The binder covered a largely helical surface of an AraC/XylS-type helix-turn-helix domain protein from Sphingobacterium, along with a few adjoining loop residues. It was a nanobody of 118 residues.

Target sequence: MLLQARLPLDLRDGGSFRVQRLEMARQILEQRIANPPTQKELAAEVLTSESKLRKDFKEYFSVTIHDYLTRVRMEKAKSYLLEDKMTVYEVALLTGYGHQNNFSSAFKKYYGISPGELKM

Starting nanobody: QVQLQESGGGLVQAGGSLRLSCAGSGRTSGIHLMAWFRQAPGKEREFVSSIVVATGSTVYRDSVKGRFTIARDNAANAVYLQMNSLKPEDTAVYYCAAIYLSSGVYYWGQGTQVTVSS

Computed backbone of the complex, before any changes:
């Protein structure tokens, strides 16, 4: 599990339903890292507004939706590069990056080393 | 904001071990990654190992994998590098770094010398 749930804000709009929507949103992101929904589409799938989803997700998980997606992508990318011995190009594609250069920059920012250097 | 101080370097025979420490002070909240880099004379600074603060996920340069271990102590705001089976090619100044994801800014320590003799 890449997130720890924090529960200090069980809100007035049905706290258990709020938490269920947020957990569903998290699961959708984990399942669709290569072709994720937009935040508007994600909000619609979990039956809330985009602005409320962004606010509630950050409050509950202590990370933005974008940063959570990045975390999941980078953890999968690391596994693919080290365990499955895939090429950098293949991993960029499988983790939803449109260009290998964008993937390599994100990976280096996240881990401190480029994916090419990691495989040497 | 953050200030980093390395310690634990020195002279050691090939096959020996050293443990480097990096203590962080000042504002340590918001650090995404703690890392070790090294620089040998006449070479560019190179990545050695890193640990993601939020998840504990680690990465190693291939040439040190299995010999070096990075660990973090949340209570002490410190990161360590256990270096085993040292080789002469590990000789370098070792630098601790802290990286903030939002800015991508690297904060560096002063470095500690590691010298491995044959």
């Amino acid at each position: 599990m890449l997130l720890q749930a924090r529960l200090p804000l069980d809100l007035r709009d049905g706290g258990s339903f709020r938490v269920q929507r947020l957990e569903m949103a998290r699961q959708i992101l984990e399942q669709r890292i290569a072709n994720p929904p937009t935040q508007k589409e994600l909000a619609a799938e979990v039956l809330t507004s985009e602005s409320k989803l962004r606010k509630d997700f950050k409050e509950y998980f202590s990370v933005t939706i974008h940063d959570y997606l990045t975390r999941v992508r980078m953890e999968k990318a690391k596994s693919y590069l080290l365990e499955d011995k895939m090429t950098v190009y293949e991993v960029a594609l499988l983790t939803g990056y449109g260009h290998q250069n964008n993937f390599s920059s994100a990976f280096k920012k996240y881990y401190g080393i480029s994916p090419g250097e990691l495989k040497m | 904001q953050v200030q980093l101080q390395e310690s634990g370097g020195g002279l050691v025979q090939a096959g020996g071990s050293l443990r480097l420490s990096c203590a962080g002070s000042g504002r340590t909240s918001g650090i995404h990654l703690m890392a070790w880099f090294r620089q040998a004379p006449g070479k560019e600074r190179e990545f050695v190992s890193s640990i993601v603060v939020a998840t504990g996920s680690t990465v190693y340069r291939d040439s040190v994998k299995g010999r070096f271990t990075i660990a973090r102590d949340n209570a002490a705001n410190a990161v360590y590098l256990q270096m085993n089976s040292l080789k002469p090619e590990d000789t370098a100044v070792y630098y601790c770094a802290a990286i903030y994801l939002s800015s991508g800014v690297y904060y560096w320590g002063q470095g500690t010398q590691v010298t491995v003799s044959s």

All structures and binding effects were computed, and none was measured. Each candidate was made from, and compared with, the best design so far, called the parent. Numbering runs sequentially along each chain and follows no antibody scheme. Swaps always refer to the binder.

## Candidate 1

With T to R at position 55 in CDR2, the binder was predicted to bind far less avidly than the parent. T55 had rested against target R71, whereas the candidate found no reliable pose. A long, positive side chain beside another arginine probably brought repulsion and crowding.

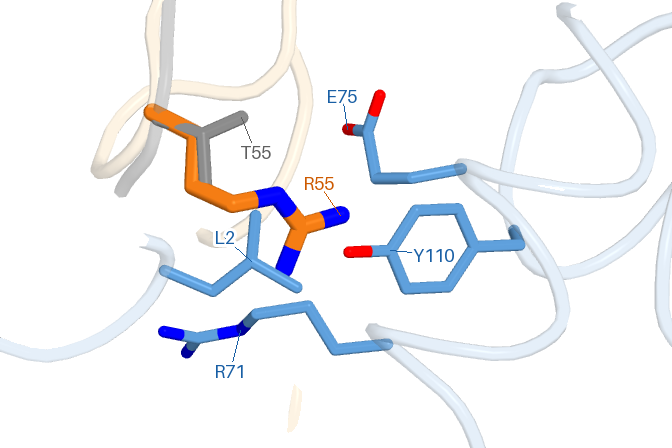
T to R at position 55, overlaid on the parent's pose near target R71 and E75, with the old side chain gray, the new one orange and target residues blue. These views use one predicted model apiece and draw its polar contacts as dashes; some don't hold up in repeat predictions, and the text doesn't count them.

## Candidate 2

For V to E at position 59 in CDR2, the prediction was, in short, much worse. V59 had lain against target K78 and Y111, and no convincing complex emerged without it. Despite the nearby lysine, the site seemed to need nonpolar packing more than an opposite charge.

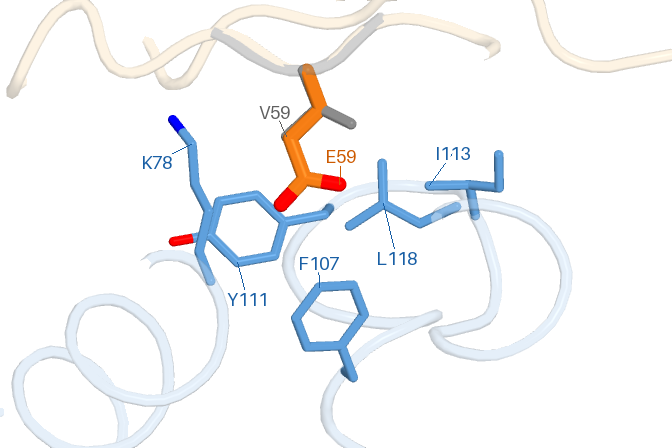
V to E at position 59, overlaid on the parent's pose near target K78 and Y111.

## Candidate 3

Introduced together, S to Y at position 57 and T to G at position 58 were a large setback for predicted binding. S57 had hydrogen-bonded to target E75 and K78, and the T58 backbone to K78. The candidate's placement was uncertain. Tyrosine's bulk or glycine's flexibility could have been responsible.

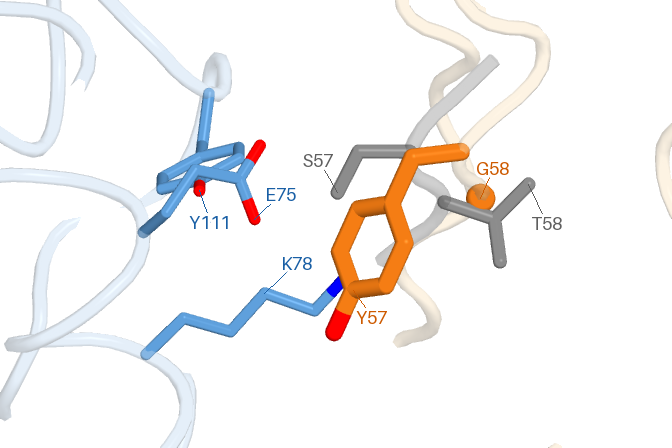
S to Y at position 57 and T to G at position 58, overlaid on the parent's pose near target E75, K78 and Y111.

## Candidate 4

The binder with S to F at position 102 in CDR3 was expected to bind more avidly than the parent. Serine had made no lasting contact, while phenylalanine lay against target D67. The added surface apparently outweighed the loss of packing between binder L101 and target K109. This candidate became the parent.

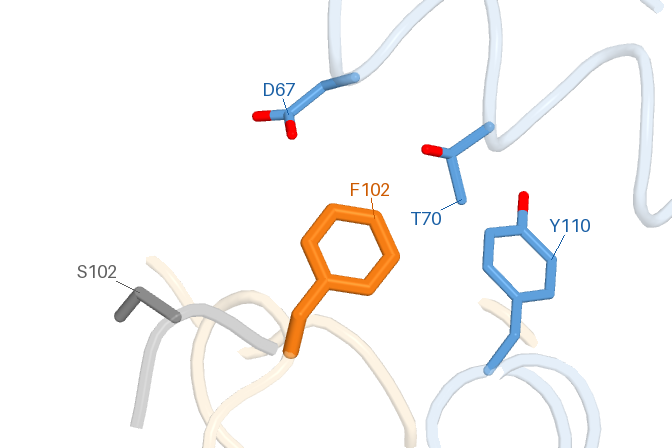
S to F at position 102, with target D67, T70 and Y110.

## Candidate 5

In a word, G to P at position 104 in CDR3 was predicted to be worse. Neither residue held a contact with the target, so the interface offered no explanation. Proline may have restricted the loop's shape.

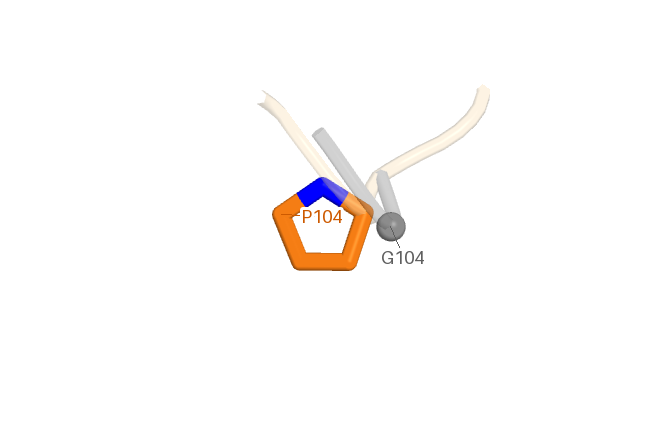
G to P at position 104, with no target residue close enough to draw.

## Candidate 6

Together, A to D at position 54 in CDR2 and L to G at position 101 in CDR3 improved predicted binding. A54 had only grazed target R71, and D54, G101 and the parent's L101 made no persistent contact. Binder S57 also lost its hydrogen bond to target E75. These contacts did not explain the gain, and neither swap could be credited alone. Both were carried forward.

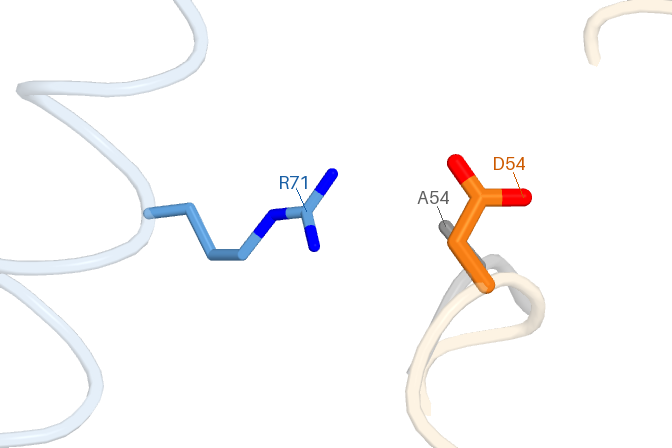
A to D at position 54, with target R71.

## Candidate 7

With V to D at position 59, the binder was expected to bind far less avidly than the parent. Valine's packing on target K78 and Y111 gave way to an unresolved pose. Aspartate fared like glutamate, suggesting that acids suited this site poorly at either length.

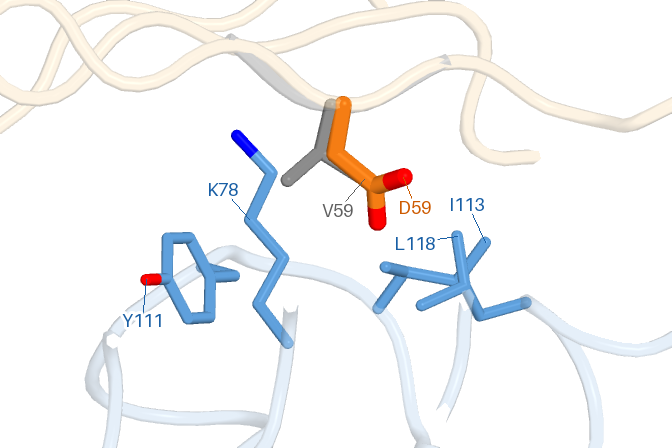
V to D at position 59, overlaid on the parent's pose near target K78 and Y111.

## Candidate 8

The prediction for T to S at position 58 with S to T at position 103 was essentially neutral. Position 58 kept its hydrogen bond to target K78, as suits a bond made through the backbone, and position 103 still only brushed target K109. The parent was retained.

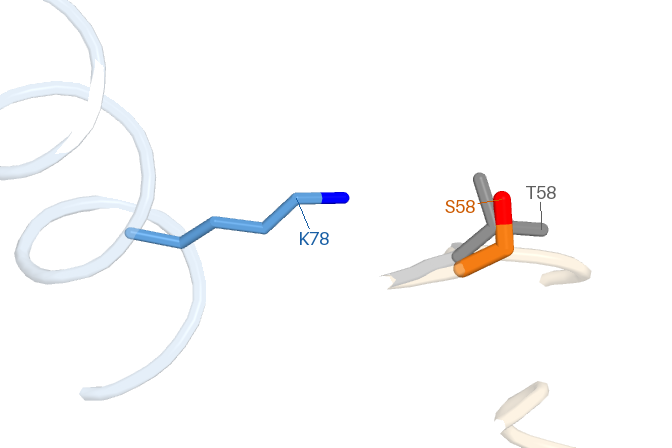
T to S at position 58, with target K78.

## Candidate 9

Introduced into CDR2, S to F at position 50 was a major setback for modelled binding. S50 had hydrogen-bonded to the backbone of target Y111. Phenylalanine held no contact, and the binder adopted a different pose. The ring could not replace that bond and was probably too large.

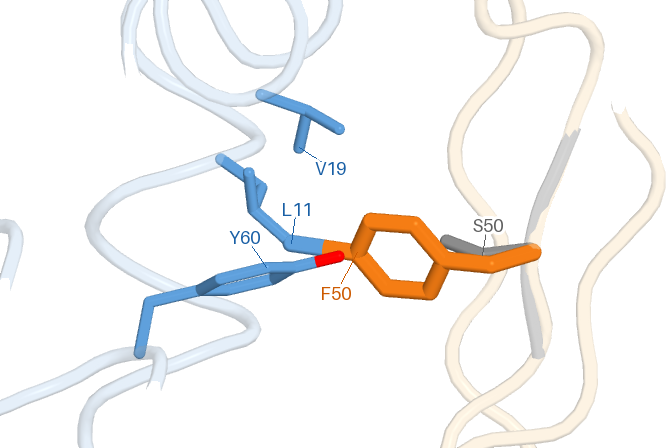
S to F at position 50, with the parent overlaid on the new pose near target L11, V19 and Y60.

## Candidate 10

The binder with S to D at position 50 and F to Y at position 102 was predicted to bind far less avidly. In the parent, S50 bonded to the target Y111 backbone, and F102 by now lay against target D67, T70 and Y110. No dependable pose remained. Aspartate normally cannot donate a hydrogen bond as serine does, but tyrosine's added hydroxyl could also have contributed.

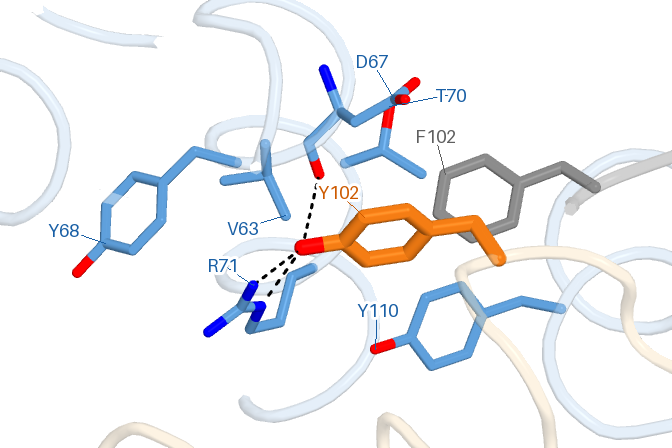
F to Y at position 102, with target D67, T70, R71 and Y110.

## Candidate 11

For L to V at position 33 in CDR1, the computed verdict was much worse. Leucine had packed against target Y111, while the shorter valine only skimmed Y110 and Y111. Binder S57 regained its bond to target E75, but this apparently did not offset the lost hydrophobic reach.

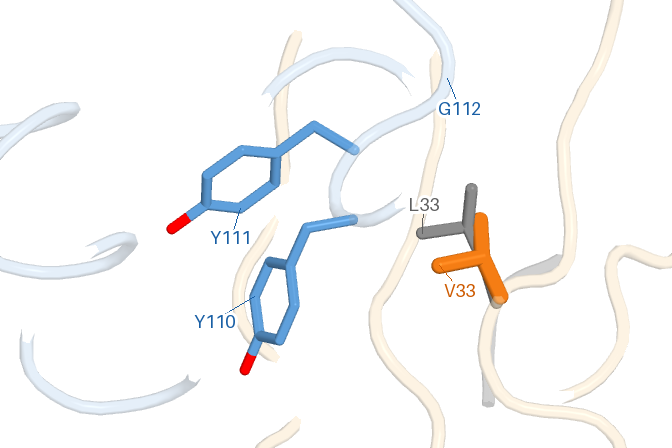
L to V at position 33, with target Y110, Y111 and G112.

## Candidate 12

In this binder, V to Y at position 59 was a severe setback for predicted binding. Valine had fitted against target K78 and Y111, but the tyrosine candidate could not be placed with confidence. A large ring with a polar tip was probably hard to accommodate.

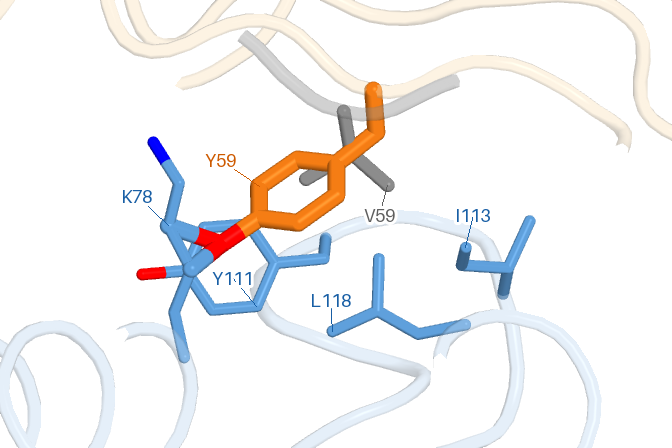
V to Y at position 59, with target K78, Y111, I113 and L118.

## Candidate 13

With Y to H at position 106 in CDR3, the binder was expected to bind far less avidly. Tyrosine had lightly touched target K108 and G112, and histidine kept neither contact. So small a loss hardly explained the outcome, and Y106 may also have supported the loop.

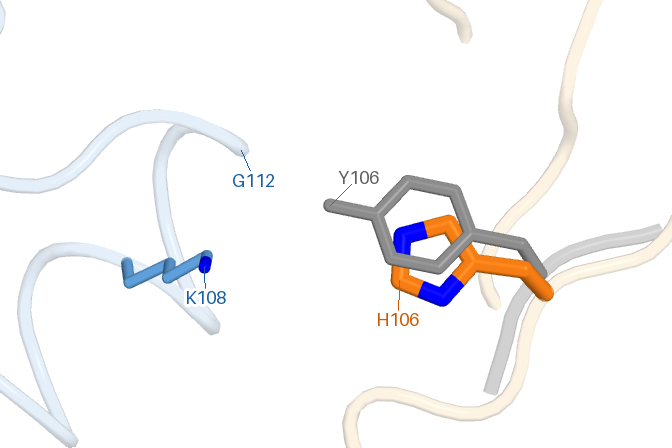
Y to H at position 106, with target K108 and G112.

## Candidate 14

Taken together, D to E at position 54 and F to S at position 102 were predicted to be worse. E54 formed a salt bridge with target R71 that D54 had lacked. S102 made a backbone hydrogen bond to target K109 but gave up the ring's packing on D67, T70 and Y110. In light of candidate 4, losing the ring was the likelier cause.

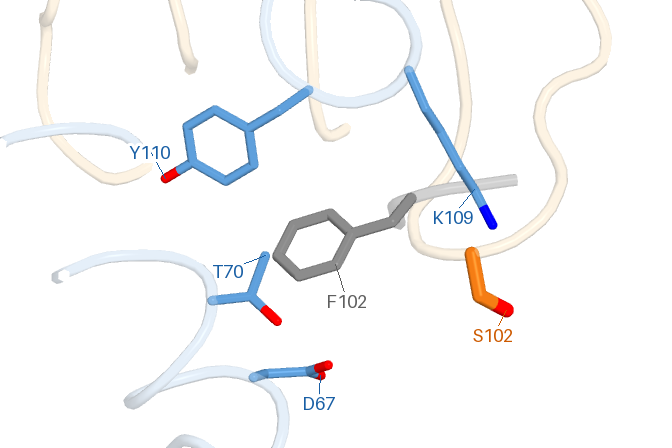
F to S at position 102, with target D67, T70, K109 and Y110.

## Candidate 15

Introduced alone, F to H at position 102 was a large setback for computed binding. Histidine stayed against target Y110 but lost D67 and T70. A smaller, more polar ring seemed unable to cover this patch as phenylalanine had.

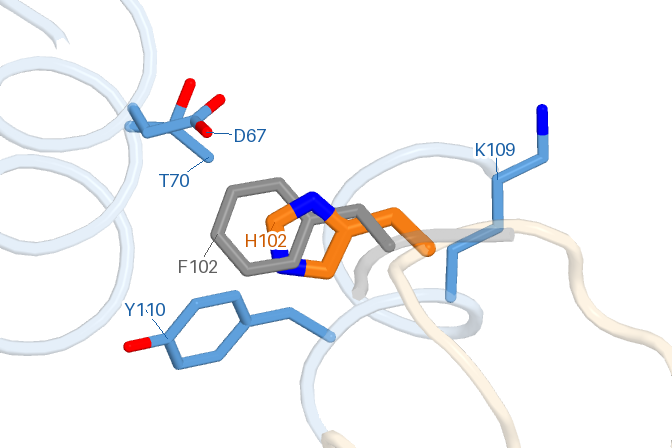
F to H at position 102, with target D67, T70, K109 and Y110.

## Candidate 16

The binder with V to F at position 59 was predicted to bind less avidly than the parent. Phenylalanine kept target K78 and Y111 and also reached F107, I113 and L118, so the contacts alone did not explain the decline. Its milder penalty, compared with glutamate, aspartate or tyrosine, suggested a nonpolar site best matched to valine's size.

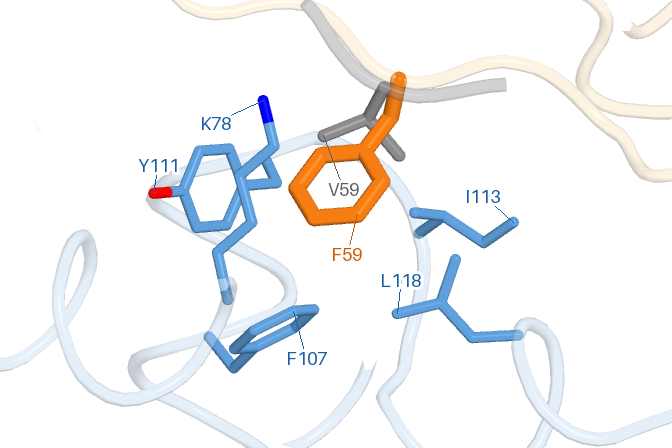
V to F at position 59, with target K78, F107, Y111, I113 and L118.

## Candidate 17

In brief, H to E at position 32 in CDR1 was predicted to be much worse. H32 had both packed against target Y110 and hydrogen-bonded to its backbone. Glutamate, lacking a ring and a side-chain donor, probably could do neither, and no credible pose was found.

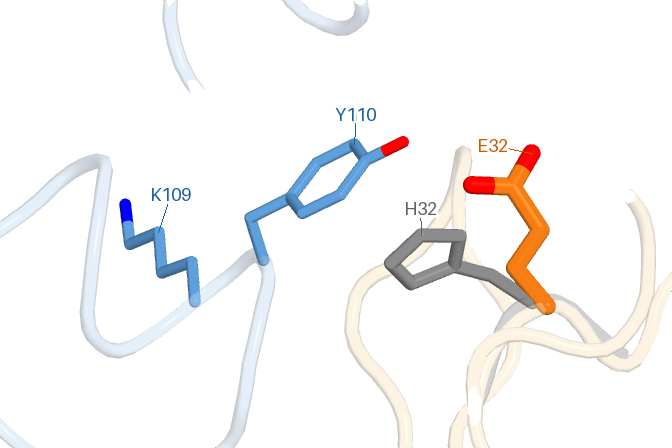
H to E at position 32, overlaid on the parent's pose near target K109 and Y110.

## Candidate 18

Introduced into CDR2, S to D at position 57 was an improvement for predicted binding. Serine's hydrogen bond to target K78 became a salt bridge, and aspartate also hydrogen-bonded to and rested against target Y111. These gains appeared to outweigh the like charge of nearby target E75 and the loss of packing between binder V59 and K78. The swap was kept.

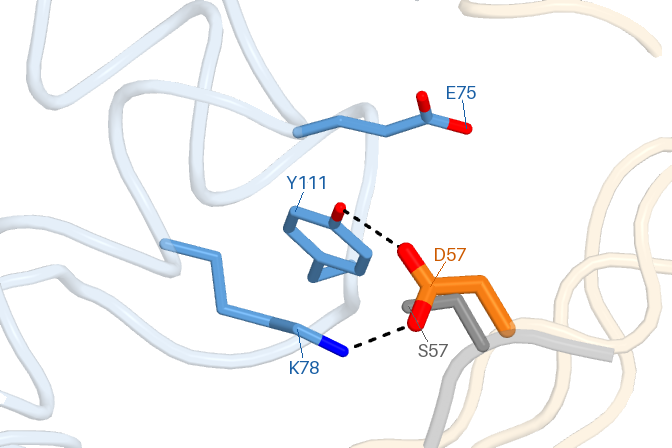
S to D at position 57, with target E75, K78 and Y111.

## The final design

Candidate 18 was the best overall, carrying D54, D57, G101 and F102. It was predicted to bind far better than the starting nanobody, with a confidently modelled interface.

Final sequence: QVQLQESGGGLVQAGGSLRLSCAGSGRTSGIHLMAWFRQAPGKEREFVSSIVVDTGDTVYRDSVKGRFTIARDNAANAVYLQMNSLKPEDTAVYYCAAIYGFSGVYYWGQGTQVTVSS

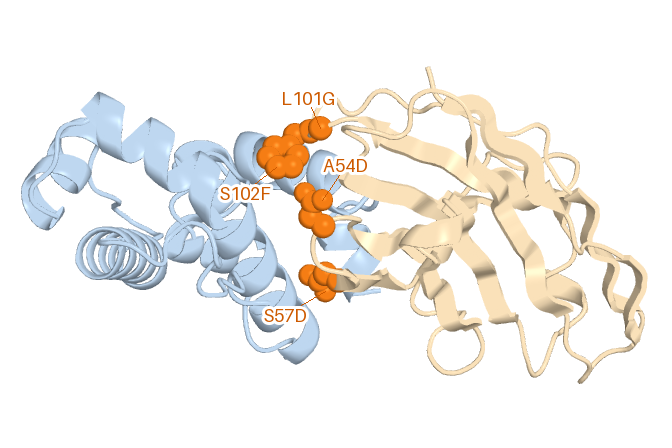
The final complex, with the target pale blue, the binder pale orange and side chains that differ from the start as orange spheres.

## What the target wanted

The predictions favored a close fit around target Y110 and Y111. On the binder, this meant histidine at 32 and a small serine at 50 bonding to the target backbone, leucine's reach at 33, and a compact hydrophobic valine at 59. They also favored phenylalanine at 102 across target D67, T70 and Y110, aspartate at 57 beside target K78, and tyrosine at 106. Binder F47, V52, T55, D62 and the T58 backbone completed the interface, while D54 and G101 were favored only as a pair.

The predictions argued against arginine at 55, glutamate at 32, a shorter side chain at 33, a bulky ring at 50, acids or aromatics at 59, histidine at 102 or 106, and proline at 104. Extra contacts alone did not ensure a better prediction, and the side chain's size and polarity also had to suit the site.